The target was a DUF7718 domain-containing protein from Chloroflexota, possibly a single domain of the full protein. Its site lay mainly on strands, which presented R9, F10, V11, R27, D29 to A31, H36, D38, R41 and G44 to K48, with H32, P50 and P51 in loops. The binder was an antibody Fv. All structures and outcomes were computed rather than measured, so every statement about binding is a prediction.

Target sequence: MKERGRILRFVVQLEVYLEDIWTPVTRYDNAHRFVHRDDIRPDGTQIKTPPMAFASNEDAFNFALRDLRVNYSFYIERYRQWKRI

Starting Fv: VH: EVQLQESGPSLVKPSQTLSLTCSVTGDSVSDGYWSWIRKFPGNKLEYMGYIKFFDRTNYHPSLKSRISITRDTSKNQHYLQLSSVTTEDTATYYCANDDGDYWGEGTLVTVSA VL: DIVLTQSPATLSVTPGDSVSLSCRASQSVEESLHWYQQKSHESPRLLIKYASTLESGIPSRFSGSGSGTDFTLSINSVETEDFGMYFCQQVYITPETFGGGTKLEIK

Co-folded model of the target and the binder:
């Protein structure tokens, strides 16, 4: 969500294709320049990080994108371990 | 300063739908997380669920088939609906913000024939 | 679900005493634990967030410590306004859960 070219609210979600469906694995979202990550377990429960503060929502958004781009294999492998496949 | 106030019926019959409103002032209901918590007789607290931006929700698994949390940004309100109630749903219902800084006064809802 | 066990269930003290309230989690919640106070006929009041961060407007006689599974809320020199119920809440993994509470009462 944007207003006047500024990011107000965002969701950045990592998904993996499992059993014929795109499955959410981890997700970042913001509230008032604080952001947290939810790590989604196969049973639907979510592990929530403490909020992280950033100077702007744009900085928070870019951090979230970079983290998922760099660390996607770790998040996917952890999800697979929780699923015990 | 943020203020929350619950409103709705204090008595609901079994099998009916419990509907409560949380009115918010001092903040926008479109920002952050807005939650419902209930306190049973005997001082047990249960986190029922929340709604956040883009109307995404998260519900307690035991309630997932019966609960709906929605909002109306034009009225700055969010809502709880709990269907098919029984006497076990008798509790004081609170609305709160995501940080837990602000809670409504709470409203006692009794489910009784 | 993570079970939070609060002890003691009731703590009887005289104003001026210092006390510690325990909250133990059935599995690690890291530091994602909050403390609330609830007096009769009032809504819960957030005291401590994330184990040790004192909420704005809360007297400095309140403090929190712990991580993982063992958490403590401490009150230095209890005042008469402090009597009531105290609850811990884990916000680490859904569904978020509360402890059963500790009643702080006058001796």
């Amino acid at each position: 969500m944007k207003e006047r070219g500024r990011i107000l609210r965002f969701v950045v979600q990592l998904e993996v294709y499992l059993e014929d469906i795109w499955t959410p694995v981890t997700r970042y979202d913001n509230a008032h320049r604080f952001v947290h990550r939810d790590d989604i377990r196969p049973d639907g429960t979510q592990i929530k990080t403490p909020p992280m503060a950033f100077a702007s929502n744009e900085d928070a958004f870019n951090f979230a994108l970079r983290d998922l781009r760099v660390n996607y294999s770790f998040y996917i492998e952890r999800y697979r371990q929780w699923k015990r496949i | 300063e943020v203020q929350l106030q619950e409103s709705g019926p204090s008595l609901v019959k079994p099998s009916q739908t419990l509907s409560l409103t949380c009115s918010v002032t001092g903040d926008s209901v479109s920002d952050g997380y807005w939650s419902w918590i209930r306190k049973f007789p005997g001082n047990k607290l249960e986190y029922m669920g929340y709604i956040k931006f883009f109307d995404r929700t998260n519900y307690h698994p035991s309630l997932k088939s019966r609960i709906s949390i929605t909002r109306d940004t034009s009225k700055n309100q969010h809502y709880l609906q709990l269907s098919s109630v029984t006497t076990e749903d008798t509790a004081t219902y609170y609305c709160a913000n995501d940080d837990g800084d602000y809670w409504g006064e709470g409203t006692l809802v009794t489910v009784s024939a | 679900d993570i079970v939070l066990t609060q002890s003691p269930a009731t703590l009887s003290v005289t104003p001026g005493d210092s006390v510690s309230l325990s909250c133990r989690a059935s599995q690690s919640v890291e530091e994602s634990l909050h403390w609330y106070q609830q007096k009769s006929h009032e809504s819960p009041r957030l005291l401590i967030k994330y184990a040790s961060t004192l909420e704005s407007g809360i007297p400095s006689r309140f403090s929190g410590s712990g991580s993982g599974t063992d958490f403590t809320l401490s009150i230095n020199s209890v005042e008469t306004e402090d009597f009531g119920m105290y609850f811990c809440q884990q916000v680490y993994i859904t569904p978020e859960t509360f402890g059963g509470g500790t009643k702080l009462e006058i001796k």

Numbering runs sequentially along each chain. Binder residues are marked VH or VL, and unmarked residues belong to the target. Each mutant was made from the baseline, the best design up to that point, and compared with it.

The first mutant combined VH D27Y and VL E96R. VH D27 grazed H32 from CDR-H1, while VL E96 in CDR-L3 formed a salt bridge with K48. The mutant was predicted to bind less tightly than the baseline. No reliable pose emerged. An arginine facing K48 might have been repelled, but the swaps were not separated.

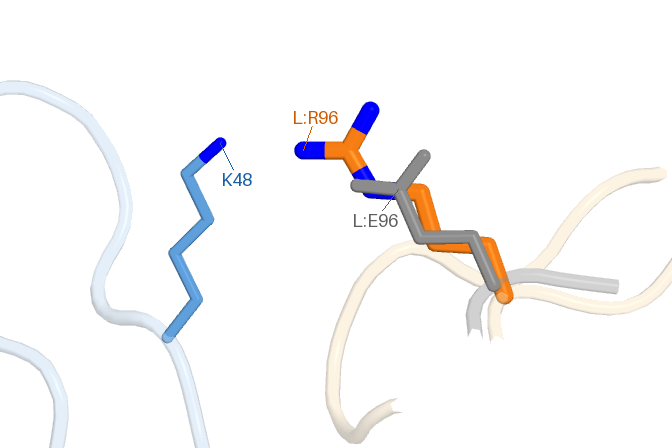
VL E96R beside K48, with the old side chain gray, the new one orange and target residues blue. The close-ups each come from a single predicted structure, whose polar contacts are dashed; the text counts only contacts that most of the models share.

VL T94Y altered a CDR-L3 residue that hydrogen-bonded to the backbone of Q46, partly through its own backbone. With this swap, predicted affinity fell sharply. The complex could not be modelled with confidence, and a tyrosine ring may have been too bulky where the chains ran so close.

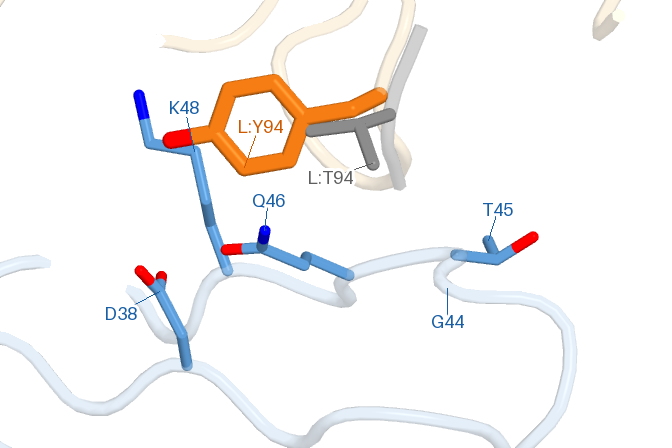
VL T94Y with target D38, G44, T45, Q46 and K48.

VH S30D and VH Y33E were made together in CDR-H1. The serine hydrogen-bonded to R9, and the tyrosine hydrogen-bonded to D29 and rested against H36. In simulations, the mutant was predicted to bind more favorably, and it became the baseline. VH D30 kept the backbone bond to R9 and added packing and a salt bridge, which plausibly outweighed placing VH E33 near the like-charged D29.

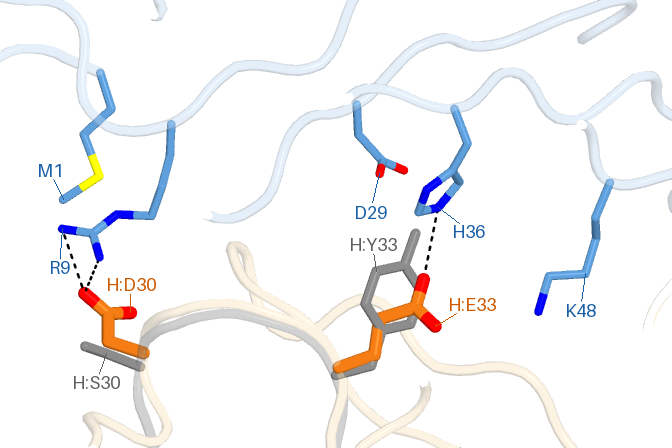
VH Y33E and VH S30D with target M1, R9, D29, H36 and K48.

VH K52H replaced a CDR-H2 lysine salt-bridged to D29, and VL Y50W replaced a CDR-L2 tyrosine lying against P50 and P51. Computed binding was essentially unaltered, and the baseline stayed. The histidine hydrogen-bonded to D29 and packed against it, while the tryptophan covered both prolines, so each apparently offered a workable substitute.

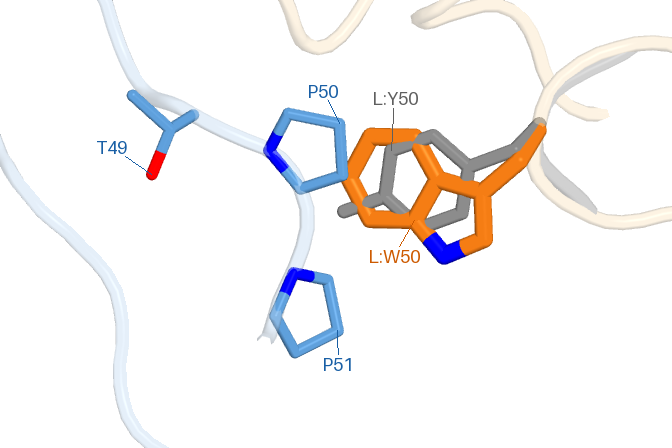
VL Y50W with target T49, P50 and P51.

VH F54I was paired with VL T94A. The CDR-H2 phenylalanine contacted M1, F10 and V11, and the threonine bonded to the Q46 backbone. Compared with the baseline, the mutant showed a loss of predicted affinity. The isoleucine only brushed V11, and the alanine kept just the backbone-to-backbone bond. Either the lost ring or the lost hydroxyl could have been responsible.

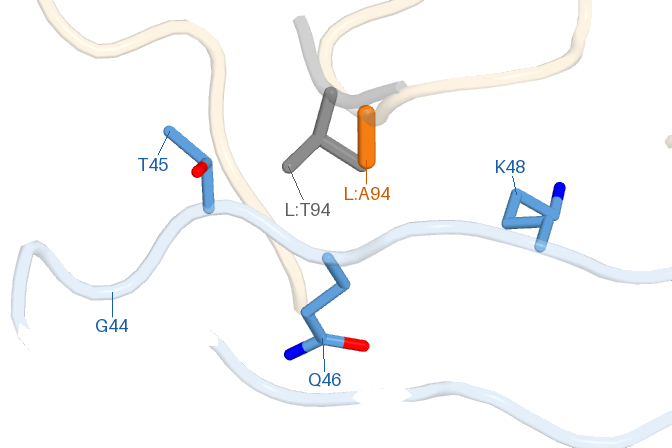
VL T94A with target G44, T45, Q46 and K48.

Next came VH R56K and VL Y92S. The CDR-H2 arginine formed a salt bridge with D29 near R27, and the CDR-L3 tyrosine leaned on I47 while pairing backbones with K48. Modelled binding deteriorated. The lysine no longer reached D29, and the serine kept the backbone bond but left I47, so both swaps gave up potentially useful contacts.

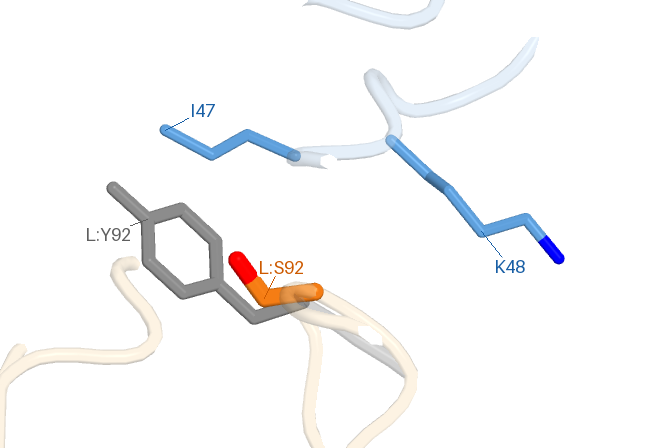
VL Y92S with target I47 and K48.

VL Y50I exchanged the ring on P50 and P51 for a branched aliphatic group. This mutant was expected to bind less tightly than the baseline. The isoleucine made only marginal contact with P50, suggesting that hydrophobicity alone could not replace a flat aromatic face against proline rings.

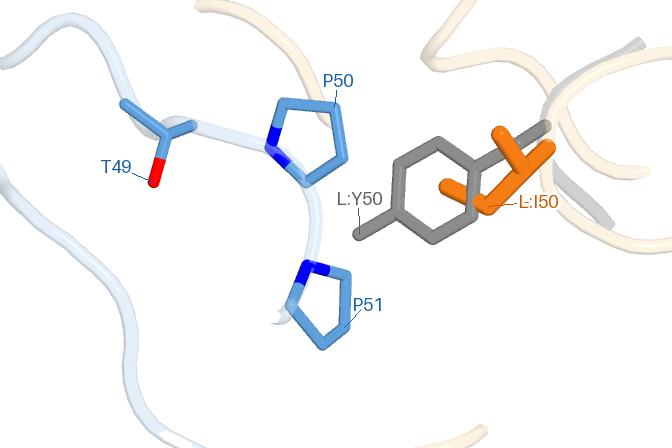
VL Y50I with target T49, P50 and P51.

VL Y50P changed the same proline-contacting tyrosine. When the binder carried it, predicted affinity fell. The new proline made no lasting contact with the target, probably because it was too short to span the gap.

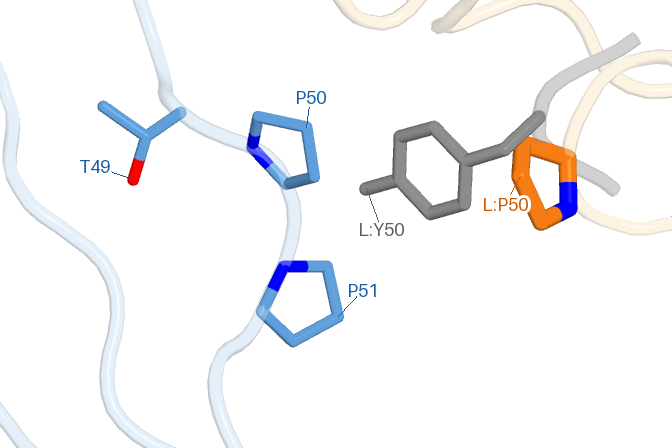
VL Y50P with target T49, P50 and P51.

VH D31F and VL Y92K were then combined. The CDR-H1 aspartate formed a salt bridge with R9 and touched H32, and the tyrosine engaged I47 and the K48 backbone. In the simulated complex, predicted binding was less favorable than for the baseline. The lysine preserved the tyrosine's contacts and added a hydrogen bond to the K48 backbone, whereas the phenylalanine merely packed against R9. The missing acid was thus a plausible cause, though it was not isolated.

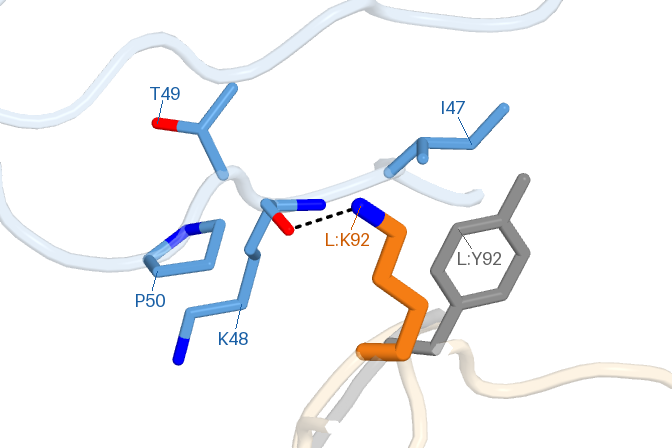
VL Y92K with target I47, K48, T49 and P50.

VH K52R changed the residue salt-bridged to D29 while keeping its charge. The calculation predicted tighter binding, and the swap was carried forward. The arginine retained that bridge, and the gain may have come from adjustments nearby: VH D27 and VH D31 gained hydrogen bonds to H32, and VH E33 no longer crowded D29, although VH D31 lost its bridge to R9.

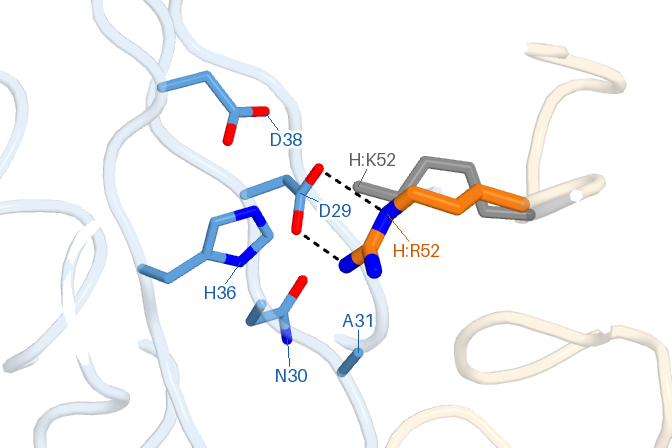
VH K52R with target D29, N30, A31, H36 and D38.

VH F53L and VH F54W altered neighboring rings in CDR-H2, the first contacting R9, V11, D29 and N30, the second M1 and V11. Relative to the baseline, predicted affinity showed no real change, and neither swap was kept. The leucine lay against R9, F10 and V11, and the tryptophan held the contacts of its predecessor, which seemingly kept this patch adequately covered.

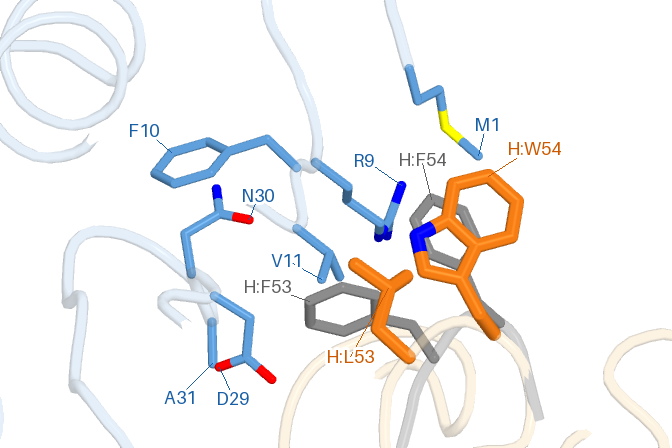
VH F53L and VH F54W with target M1, R9, F10, V11, D29, N30 and A31.

VH D98I accompanied VL I93N. The CDR-H3 aspartate scarcely reached A31, while the CDR-L3 isoleucine packed against T45 and I47. Binding was predicted to worsen. VH I98 found no stable partner, and VL N93 traded its packing for a hydrogen bond to R41, perhaps a poor exchange. The salt bridge to R9 also shifted from VH D30 to VH D31.

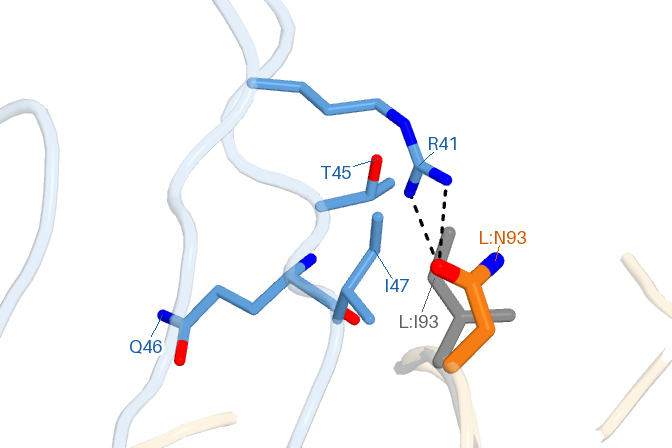
VL I93N with target R41, T45, Q46 and I47.

VH D30G removed the side chain from a residue that held R9 by a salt bridge, packing and a backbone hydrogen bond. The mutant was expected to bind more weakly than the baseline. Glycine hardly contacted R9, and new salt bridges from VH D31 to R9 and VH R52 to D38 apparently did not compensate.

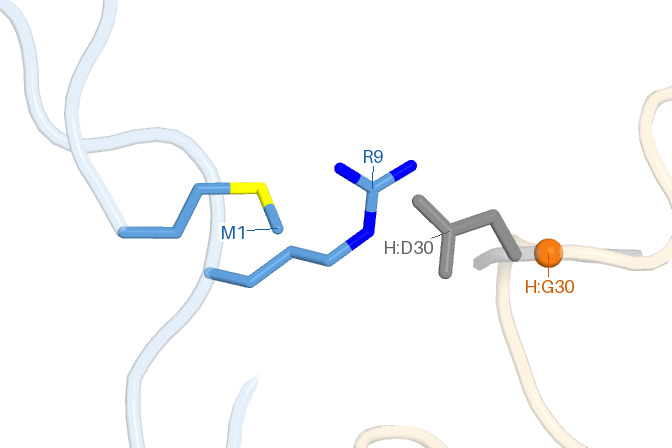
VH D30G with target M1 and R9.

VH D30S returned that R9-bound aspartate to the starting serine. With this reversion, computed affinity dropped. Serine still hydrogen-bonded to R9, and VH D31 took over the salt bridge. Together with the glycine result, this suggested that the carboxylate at VH position 30 mattered in its own right.

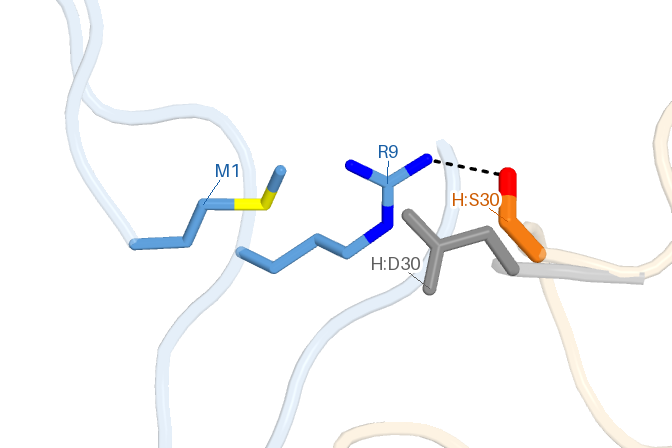
VH D30S with target M1 and R9.

VH F53N put a small amide in place of the ring against R9, V11, D29 and N30. The mutant was predicted to bind more favorably, and it became the baseline. The asparagine still packed against R9 and now hydrogen-bonded to the N30 backbone, while VH D31 regained its bridge to R9 and VH F54 reached F10. A specific polar bond seemed to suit this position better than bulk.

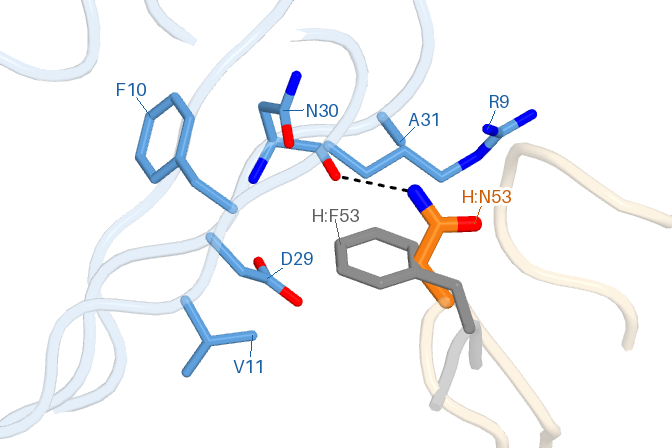
VH F53N with target R9, F10, V11, D29, N30 and A31.

VH D98E was combined with VL E96F. The aspartate lay at the fringe of H32, and the glutamate was salt-bridged to K48. Computed binding tightened, and both swaps were retained. The longer VH E98 now bridged to K48, which VL F96 only skimmed, and VH R52 came near that like charge. K48 thus changed partners, perhaps for better geometry, but neither swap could be credited alone.

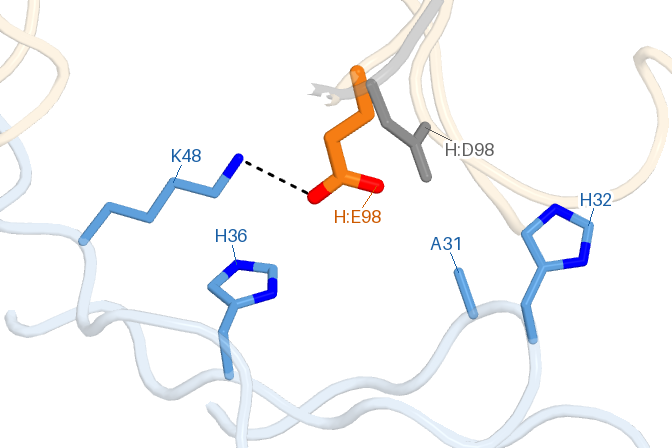
VH D98E with target A31, H32, H36 and K48.

VL Y50F removed the hydroxyl from the tyrosine on P50 and P51. Predicted affinity was about the same, so the baseline stood. Phenylalanine contacted both prolines, implying that the ring did the work.

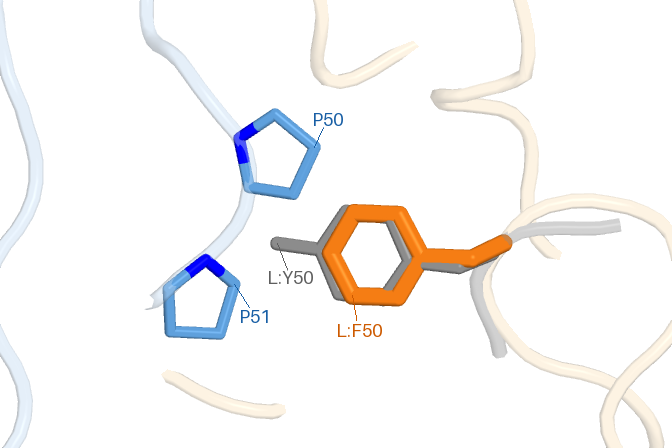
VL Y50F with target P50 and P51.

The best design therefore carried VH S30D, Y33E, K52R, F53N and D98E with VL E96F. It was predicted to bind far better than the starting Fv, with a confidently modelled interface in which VH E33 also formed a salt bridge with K48.

Final Fv: VH: EVQLQESGPSLVKPSQTLSLTCSVTGDSVDDGEWSWIRKFPGNKLEYMGYIRNFDRTNYHPSLKSRISITRDTSKNQHYLQLSSVTTEDTATYYCANEDGDYWGEGTLVTVSA VL: DIVLTQSPATLSVTPGDSVSLSCRASQSVEESLHWYQQKSHESPRLLIKYASTLESGIPSRFSGSGSGTDFTLSINSVETEDFGMYFCQQVYITPFTFGGGTKLEIK

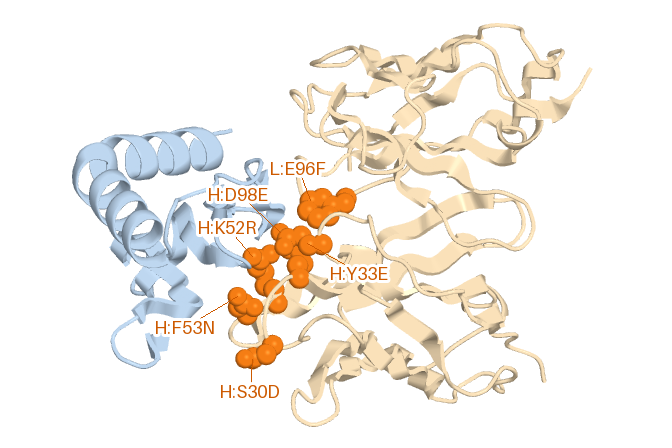
The final complex, with the target pale blue, the binder pale orange and side chains differing from the start as orange spheres.

Overall, the predictions favored matching the target's charges: aspartates at VH 30 and 31 for R9, arginines at VH 52 and 56 for D29, the latter also reaching D38, and glutamates at VH 33 and 98 for K48. They favored asparagine at VH 53 for the N30 backbone and an aromatic ring at VL 50 for P50 and P51. The best design also kept a ring at VH 54 against F10 and V11, and tyrosine and isoleucine at VL 92 and 93 against I47, with VL Y92 and VL T94 pairing with the target backbone. The clearest things to avoid were tyrosine at VL 94, a non-aromatic residue at VL 50 and loss of the acid at VH 30. Paired swaps argued more tentatively against arginine at VL 96, loss of the acid at VH 31, and smaller side chains at VH 54, VH 56 and VL 92 to 94.